Side-chain requirements of a nanobody against the influenza A nuclear export protein

A helical surface rich in glutamine, glutamate and basic residues poses a difficult problem for a binder. Its side chains are flexible and well hydrated, so covering them costs both freedom of movement and hydrogen bonds to water, and the binder has to repay that cost. The site examined here, on the nuclear export protein of influenza A virus, was such a surface, with hydrophobic residues scattered among the polar ones.

The target sequence was: MDSNTITSFQDILQRMSKMQLESSSADLNGMITQFERLKIYRDSLGESVMRMGDLHSLQNRNATWRDELSQKFEEIRWLIAECRNILTRTENSFEQITFLQALQLLLEVESEIRTFSFQLI

The starting nanobody was: EVQLLESGGGEVQPGGSLRLSCAASGFTLSKYIMSWYRQAPGKQREWVSTILSTGLTLYAESVKGRFTISRDNAKNTLYLQMSSLRAEDTAVYYCAKMDGRSWGSLDDDSAYDYWGQGTLVTVKP

Residues were numbered sequentially along each chain, not by an antibody scheme. Each round compared one mutation in the binder's complementarity-determining regions (CDRs) with the baseline, the best design up to that point. All structures and effects came from computation, and none was measured in the laboratory.

Round 1 tested Y59F in CDR2. The tyrosine had no assignable contacts, because the starting design could not be placed reliably on the target. Predicted affinity was higher, and the variant became the baseline. The complex now had a defined pose, in which F59 only grazed target Q20 and L21. Losing the hydroxyl may have suited the neighbouring leucine, but such light contact did not fully explain the gain.

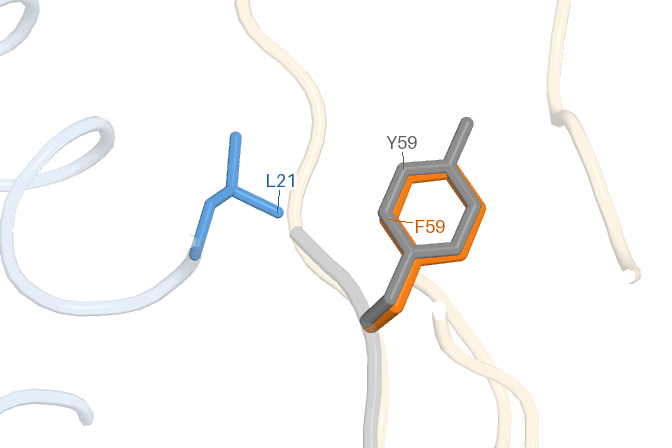
Y59F is shown beside target L21, with the old side chain gray, the new one orange and the target blue. Only one of the repeated predictions is pictured each time, with dashes for its possible hydrogen bonds; the discussion ignores those that don't recur across predictions.

In round 2, L52I altered a CDR2 leucine that lay against target I32 and E36. The variant had lower predicted affinity and was set aside. No dependable pose remained, perhaps because isoleucine branches closer to the backbone and fitted the space differently.

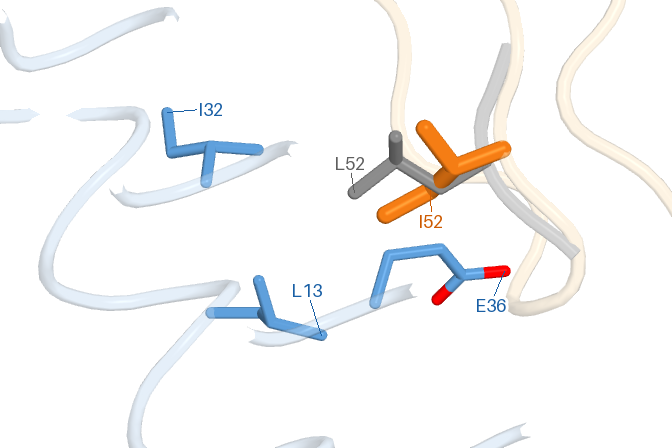
L52I is shown with target L13, I32 and E36.

Round 3 introduced S105N in CDR3, where the serine hydrogen-bonded to the target backbone at N29 and G30. Predicted affinity was far lower, and the serine was kept. The variant could not be positioned with confidence. Bonding to a helix backbone requires a close approach, which the longer amide probably could not accommodate.

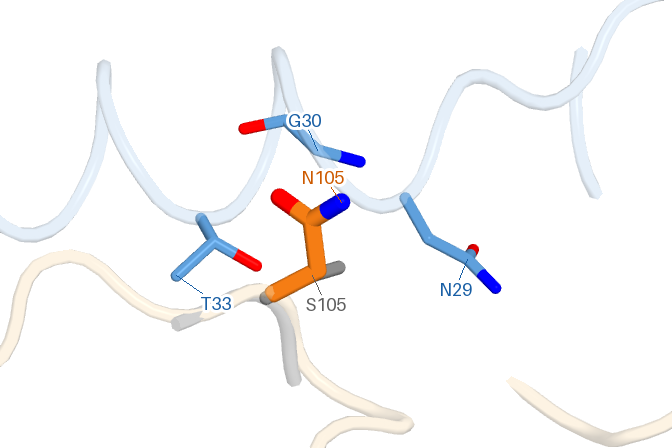
S105N is laid onto the earlier design's pose, beside target N29, G30 and T33.

The mutation in round 4, S53W, replaced a CDR2 serine that hydrogen-bonded to target E36 through both backbone and side chain. It gave much lower predicted affinity and was discarded. The binding mode became uncertain. A plausible reading was that the rigid indole, in this baseline, found no interaction to make up for the lost hydroxyl.

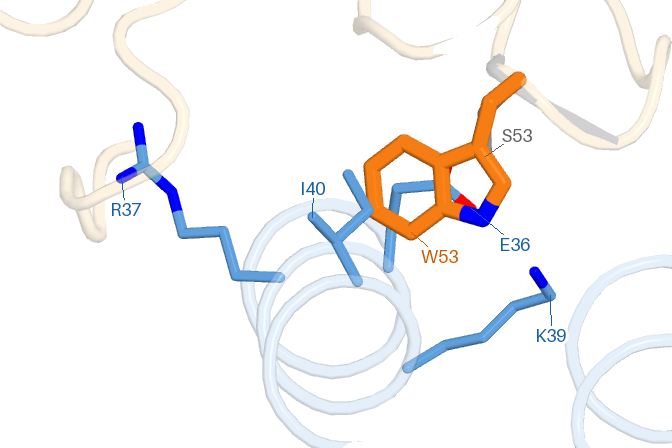
S53W is superimposed on the earlier design's pose, with target E36, R37, K39 and I40.

Round 5 examined L56I, at a CDR2 leucine resting on target L13 and Q14. Predicted affinity rose, and the mutation was carried forward. I56 touched the same residues, so the contacts alone did not account for the difference. Its more constrained side chain may have matched the helix surface better.

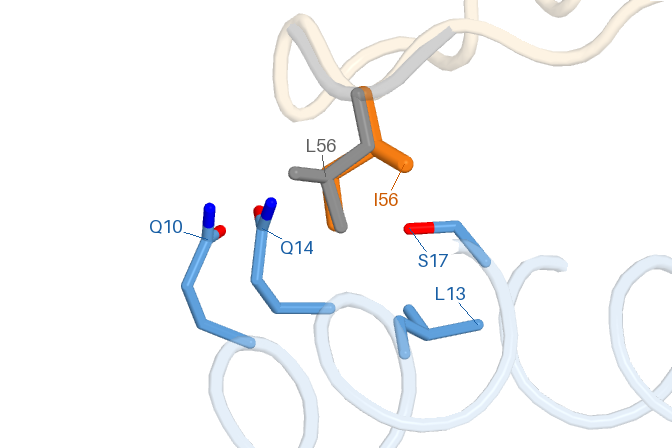
L56I is shown against target Q10, L13, Q14 and S17.

In round 6, D99N neutralised a CDR3 aspartate whose backbone hydrogen-bonded to target R37. Predicted affinity was essentially unchanged, and the baseline stood. N99 kept that bond, although one between the backbone of binder W103 and target Q34 disappeared. The negative charge therefore seemed dispensable.

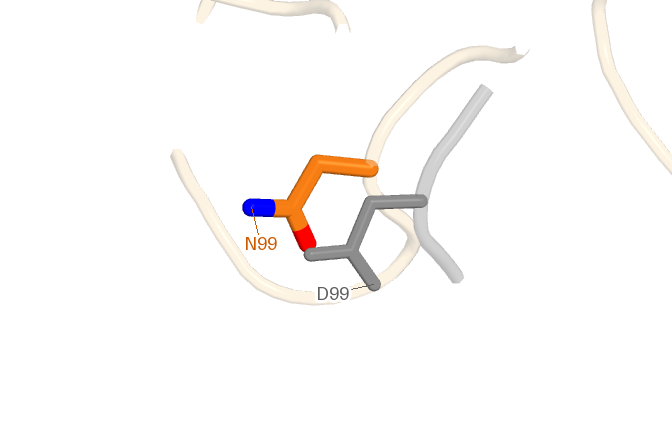
D99N is shown with no target residue near enough to be drawn.

Round 7 applied G104E to a CDR3 glycine in marginal contact with target T33, Q34 and R37. The two designs were comparable in predicted affinity, so glycine stayed. E104 brushed the same residues, while binder L52 gained contact with target L13. The carboxylate formed no salt bridge with target R37 and probably faced solvent.

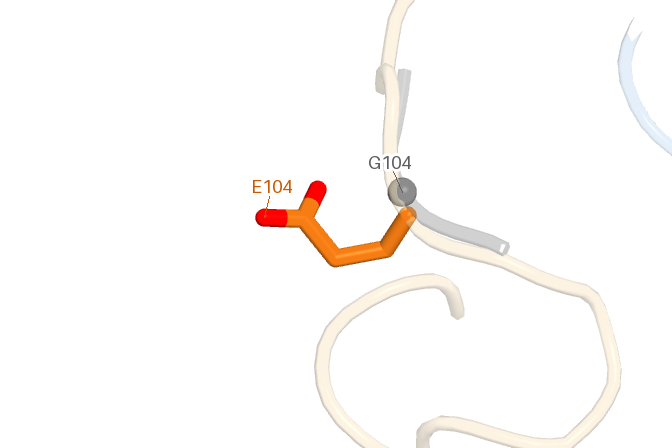
G104E is shown without target residues, none being close enough to draw.

Round 8 tested G100L at another CDR3 glycine, which lightly touched target R37. Predicted affinity was far higher, and this variant became the baseline. L100 packed against target I40, and both binder S102 and the backbone of binder G104 gained hydrogen bonds to target R37, while the bond from binder W103 to target Q34 was lost. The leucine probably buried exposed hydrophobic surface and also steadied the loop around the arginine.

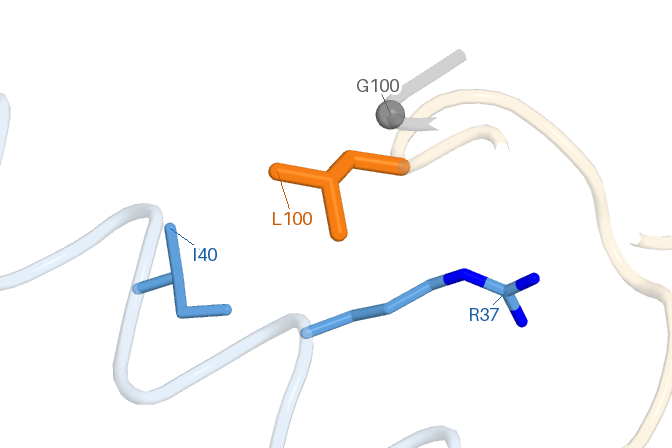
G100L is shown with target R37 and I40.

In round 9, R101W replaced a CDR3 arginine that formed a salt bridge with target E68 and a backbone hydrogen bond to target Q71. Predicted affinity hardly moved, and arginine was retained. W101 kept the backbone bond and lay against target Y41, E68, Q71 and K72. Elsewhere, binder K31 gained a salt bridge with target E47, and binder S105 lost its bond to target N29. The gains and losses apparently cancelled.

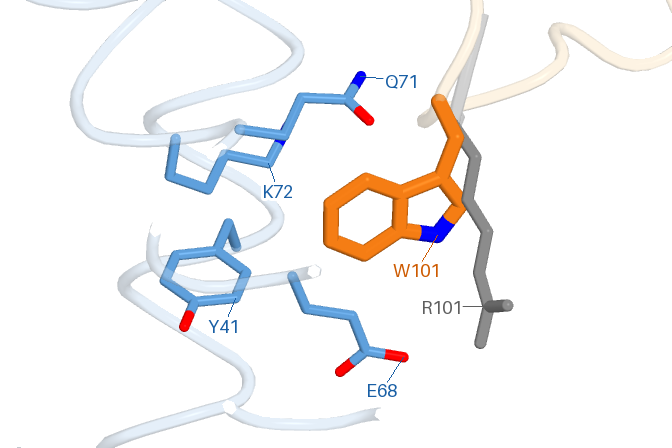
R101W is shown among target Y41, E68, Q71 and K72.

Round 10 returned, with D99R, to the aspartate whose backbone bonded to target R37. The result was a far lower predicted affinity, and the mutation was dropped. The backbone bond survived, but the pose shifted and binder S102 lost a hydrogen bond to target R37. Since asparagine had been tolerated, the likely cause was added bulk or a positive charge near the target arginine.

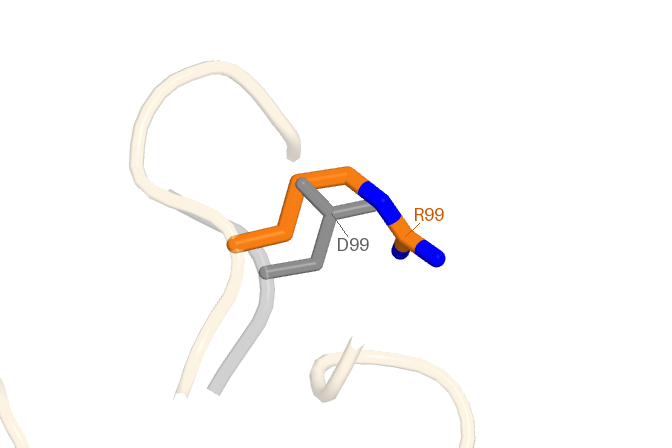
D99R is shown with no target residue within drawing distance.

In round 11, I56G removed the side chain that packed against target L13 and Q14. Predicted affinity fell, so isoleucine remained. G56 made no persistent contact with the target. Together with round 5, this suggested that both the presence and the shape of an aliphatic side chain mattered here.

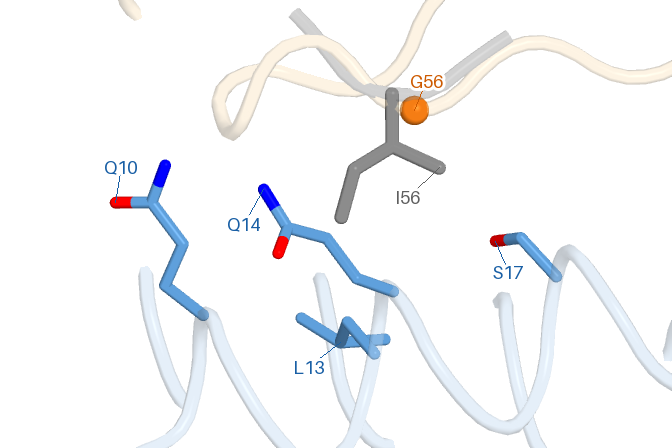
I56G is shown beside target Q10, L13, Q14 and S17.

Round 12 introduced A111W at a CDR3 alanine that just reached target R37. Predicted affinity was much lower, and the baseline was kept. No reliable pose was obtained. The alanine may have occupied a confined space, where an indole would crowd either the target arginine or the binder's own loop.

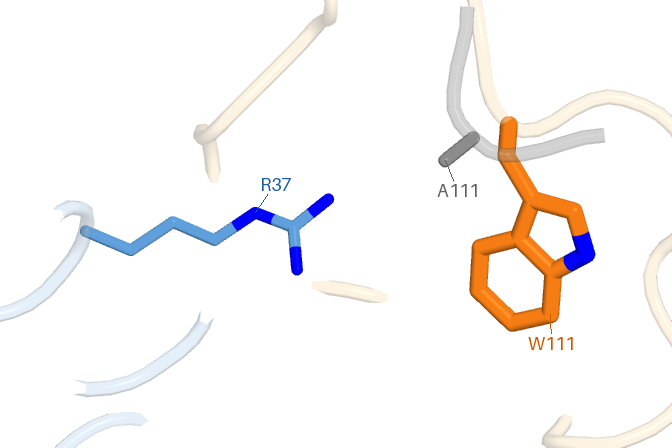
A111W is laid onto the earlier design's pose, next to target R37.

The mutation in round 13 was L106P, at a CDR3 leucine that packed against target N29 and hydrogen-bonded through its backbone to target T33. It lowered predicted affinity and was not adopted. P106 still touched target N29, but the T33 bond vanished, as did those from binder S105 to target N29 and G30 and from binder D99 to target R37. New bonds from binder T54 to target E36, and packing of binder L58 on target N29, did not compensate. Proline lacks an amide hydrogen and restricts the backbone, so it probably distorted this stretch of the loop.

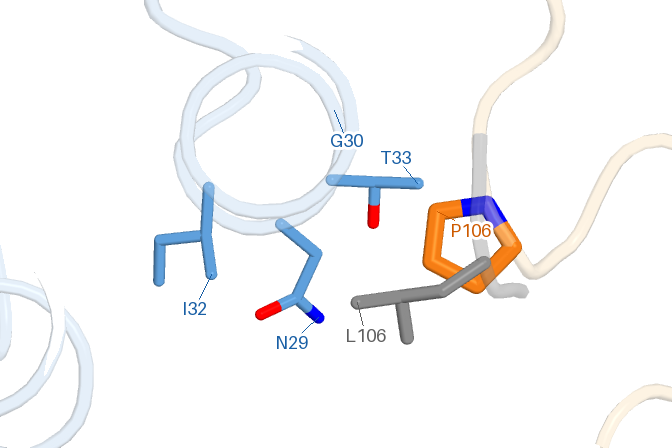
L106P is shown with target N29, G30, I32 and T33.

Round 14 tested S53Y at the serine that bonded to target E36 and by now also touched target I40. Predicted affinity stayed about level, and serine was retained. Y53 kept only the backbone bond to target E36, but packed along target K39, I40 and D43 and hydrogen-bonded to D43. Binder T54 gained bonds to target E36 and binder I33 reached target I40, while binder L58 left target I32. Size alone therefore seemed not to explain the tryptophan result. Tyrosine may have been tolerated because its hydroxyl found a new partner, although the two rounds also differed in baseline.

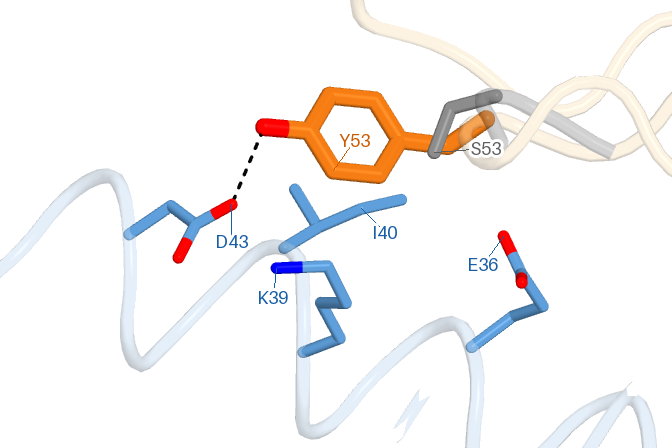
S53Y is shown alongside target E36, K39, I40 and D43.

In round 15, I33H changed a CDR1 isoleucine that rested against target E36. Predicted affinity dropped sharply, and isoleucine stayed. The variant had no well-defined placement. A flat, polar imidazole was presumably a poor substitute for an aliphatic group packed beside the glutamate.

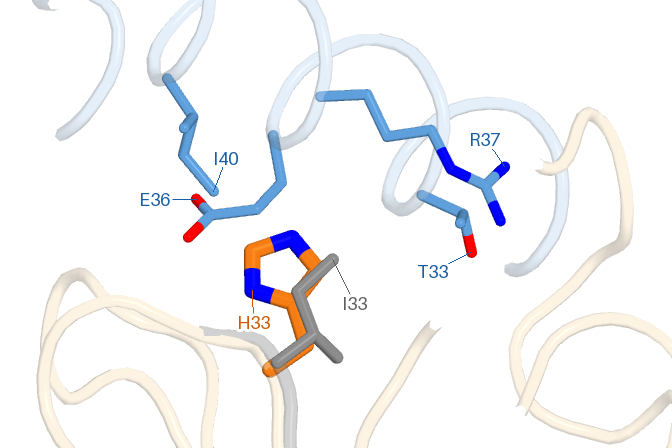
I33H is superimposed on the earlier design's pose, with target T33, E36, R37 and I40.

Round 16 examined W103I, at a CDR3 tryptophan lying across target E74, E75 and W78. There was no appreciable change in predicted affinity, and the baseline stood. I103 gave up that packing and made a backbone hydrogen bond to target Q34. Either the aromatic contact contributed little despite its extent, or the new bond offset its loss.

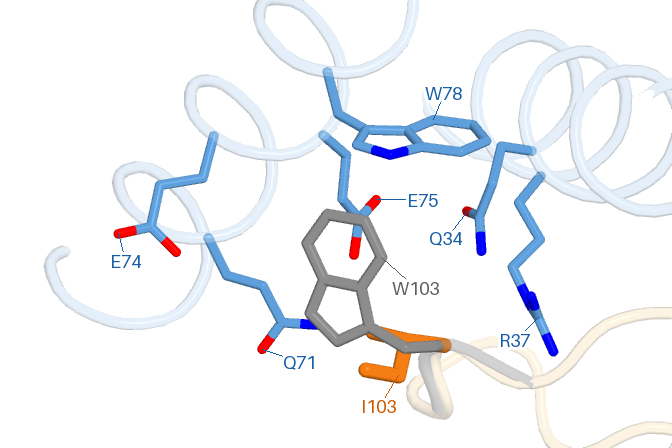
W103I is shown with target Q34, R37, Q71, E74, E75 and W78.

The best design overall was the baseline established in round 8. It carried Y59F, L56I and G100L, and had a confidently modelled interface and far higher predicted affinity than the start.

Its sequence was: EVQLLESGGGEVQPGGSLRLSCAASGFTLSKYIMSWYRQAPGKQREWVSTILSTGITLFAESVKGRFTISRDNAKNTLYLQMSSLRAEDTAVYYCAKMDLRSWGSLDDDSAYDYWGQGTLVTVKP

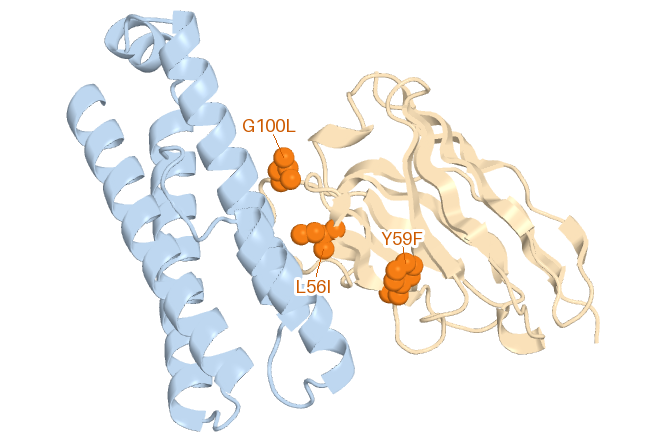
The whole final complex is shown with the target pale blue, the binder pale orange and the side chains that differ from the start as orange spheres.

Taken together, the predictions favored a binder that held the target's helical stretch from N29 to I40 with close hydrogen bonds flanked by aliphatic packing. In CDR3, this meant leucine at 100 against target I40, bonds from binder positions 99, 102 and 104 to target R37, a small hydroxyl side chain at 105 against the target backbone, and a backbone at 106 free to bond to target T33. In the other loops, they favored isoleucine at 33 and leucine at 52 beside target E36, serine or tyrosine at 53 to reach a target carboxylate, isoleucine at 56 against target L13 and Q14, and phenylalanine over tyrosine at 59.

Binder positions 101, 103 and 104 each tolerated a very different side chain, and 99 accepted a neutral amide, all without predicted gain. The changes to avoid were arginine at 99, tryptophan at 53 or 111, histidine at 33 and asparagine at 105, followed by the less costly proline at 106, glycine at 56 and isoleucine at 52. The same leucine-to-isoleucine exchange raised predicted affinity at 56 and lowered it at 52, so hydrophobic side chains appeared to need matching to this surface by shape, one position at a time.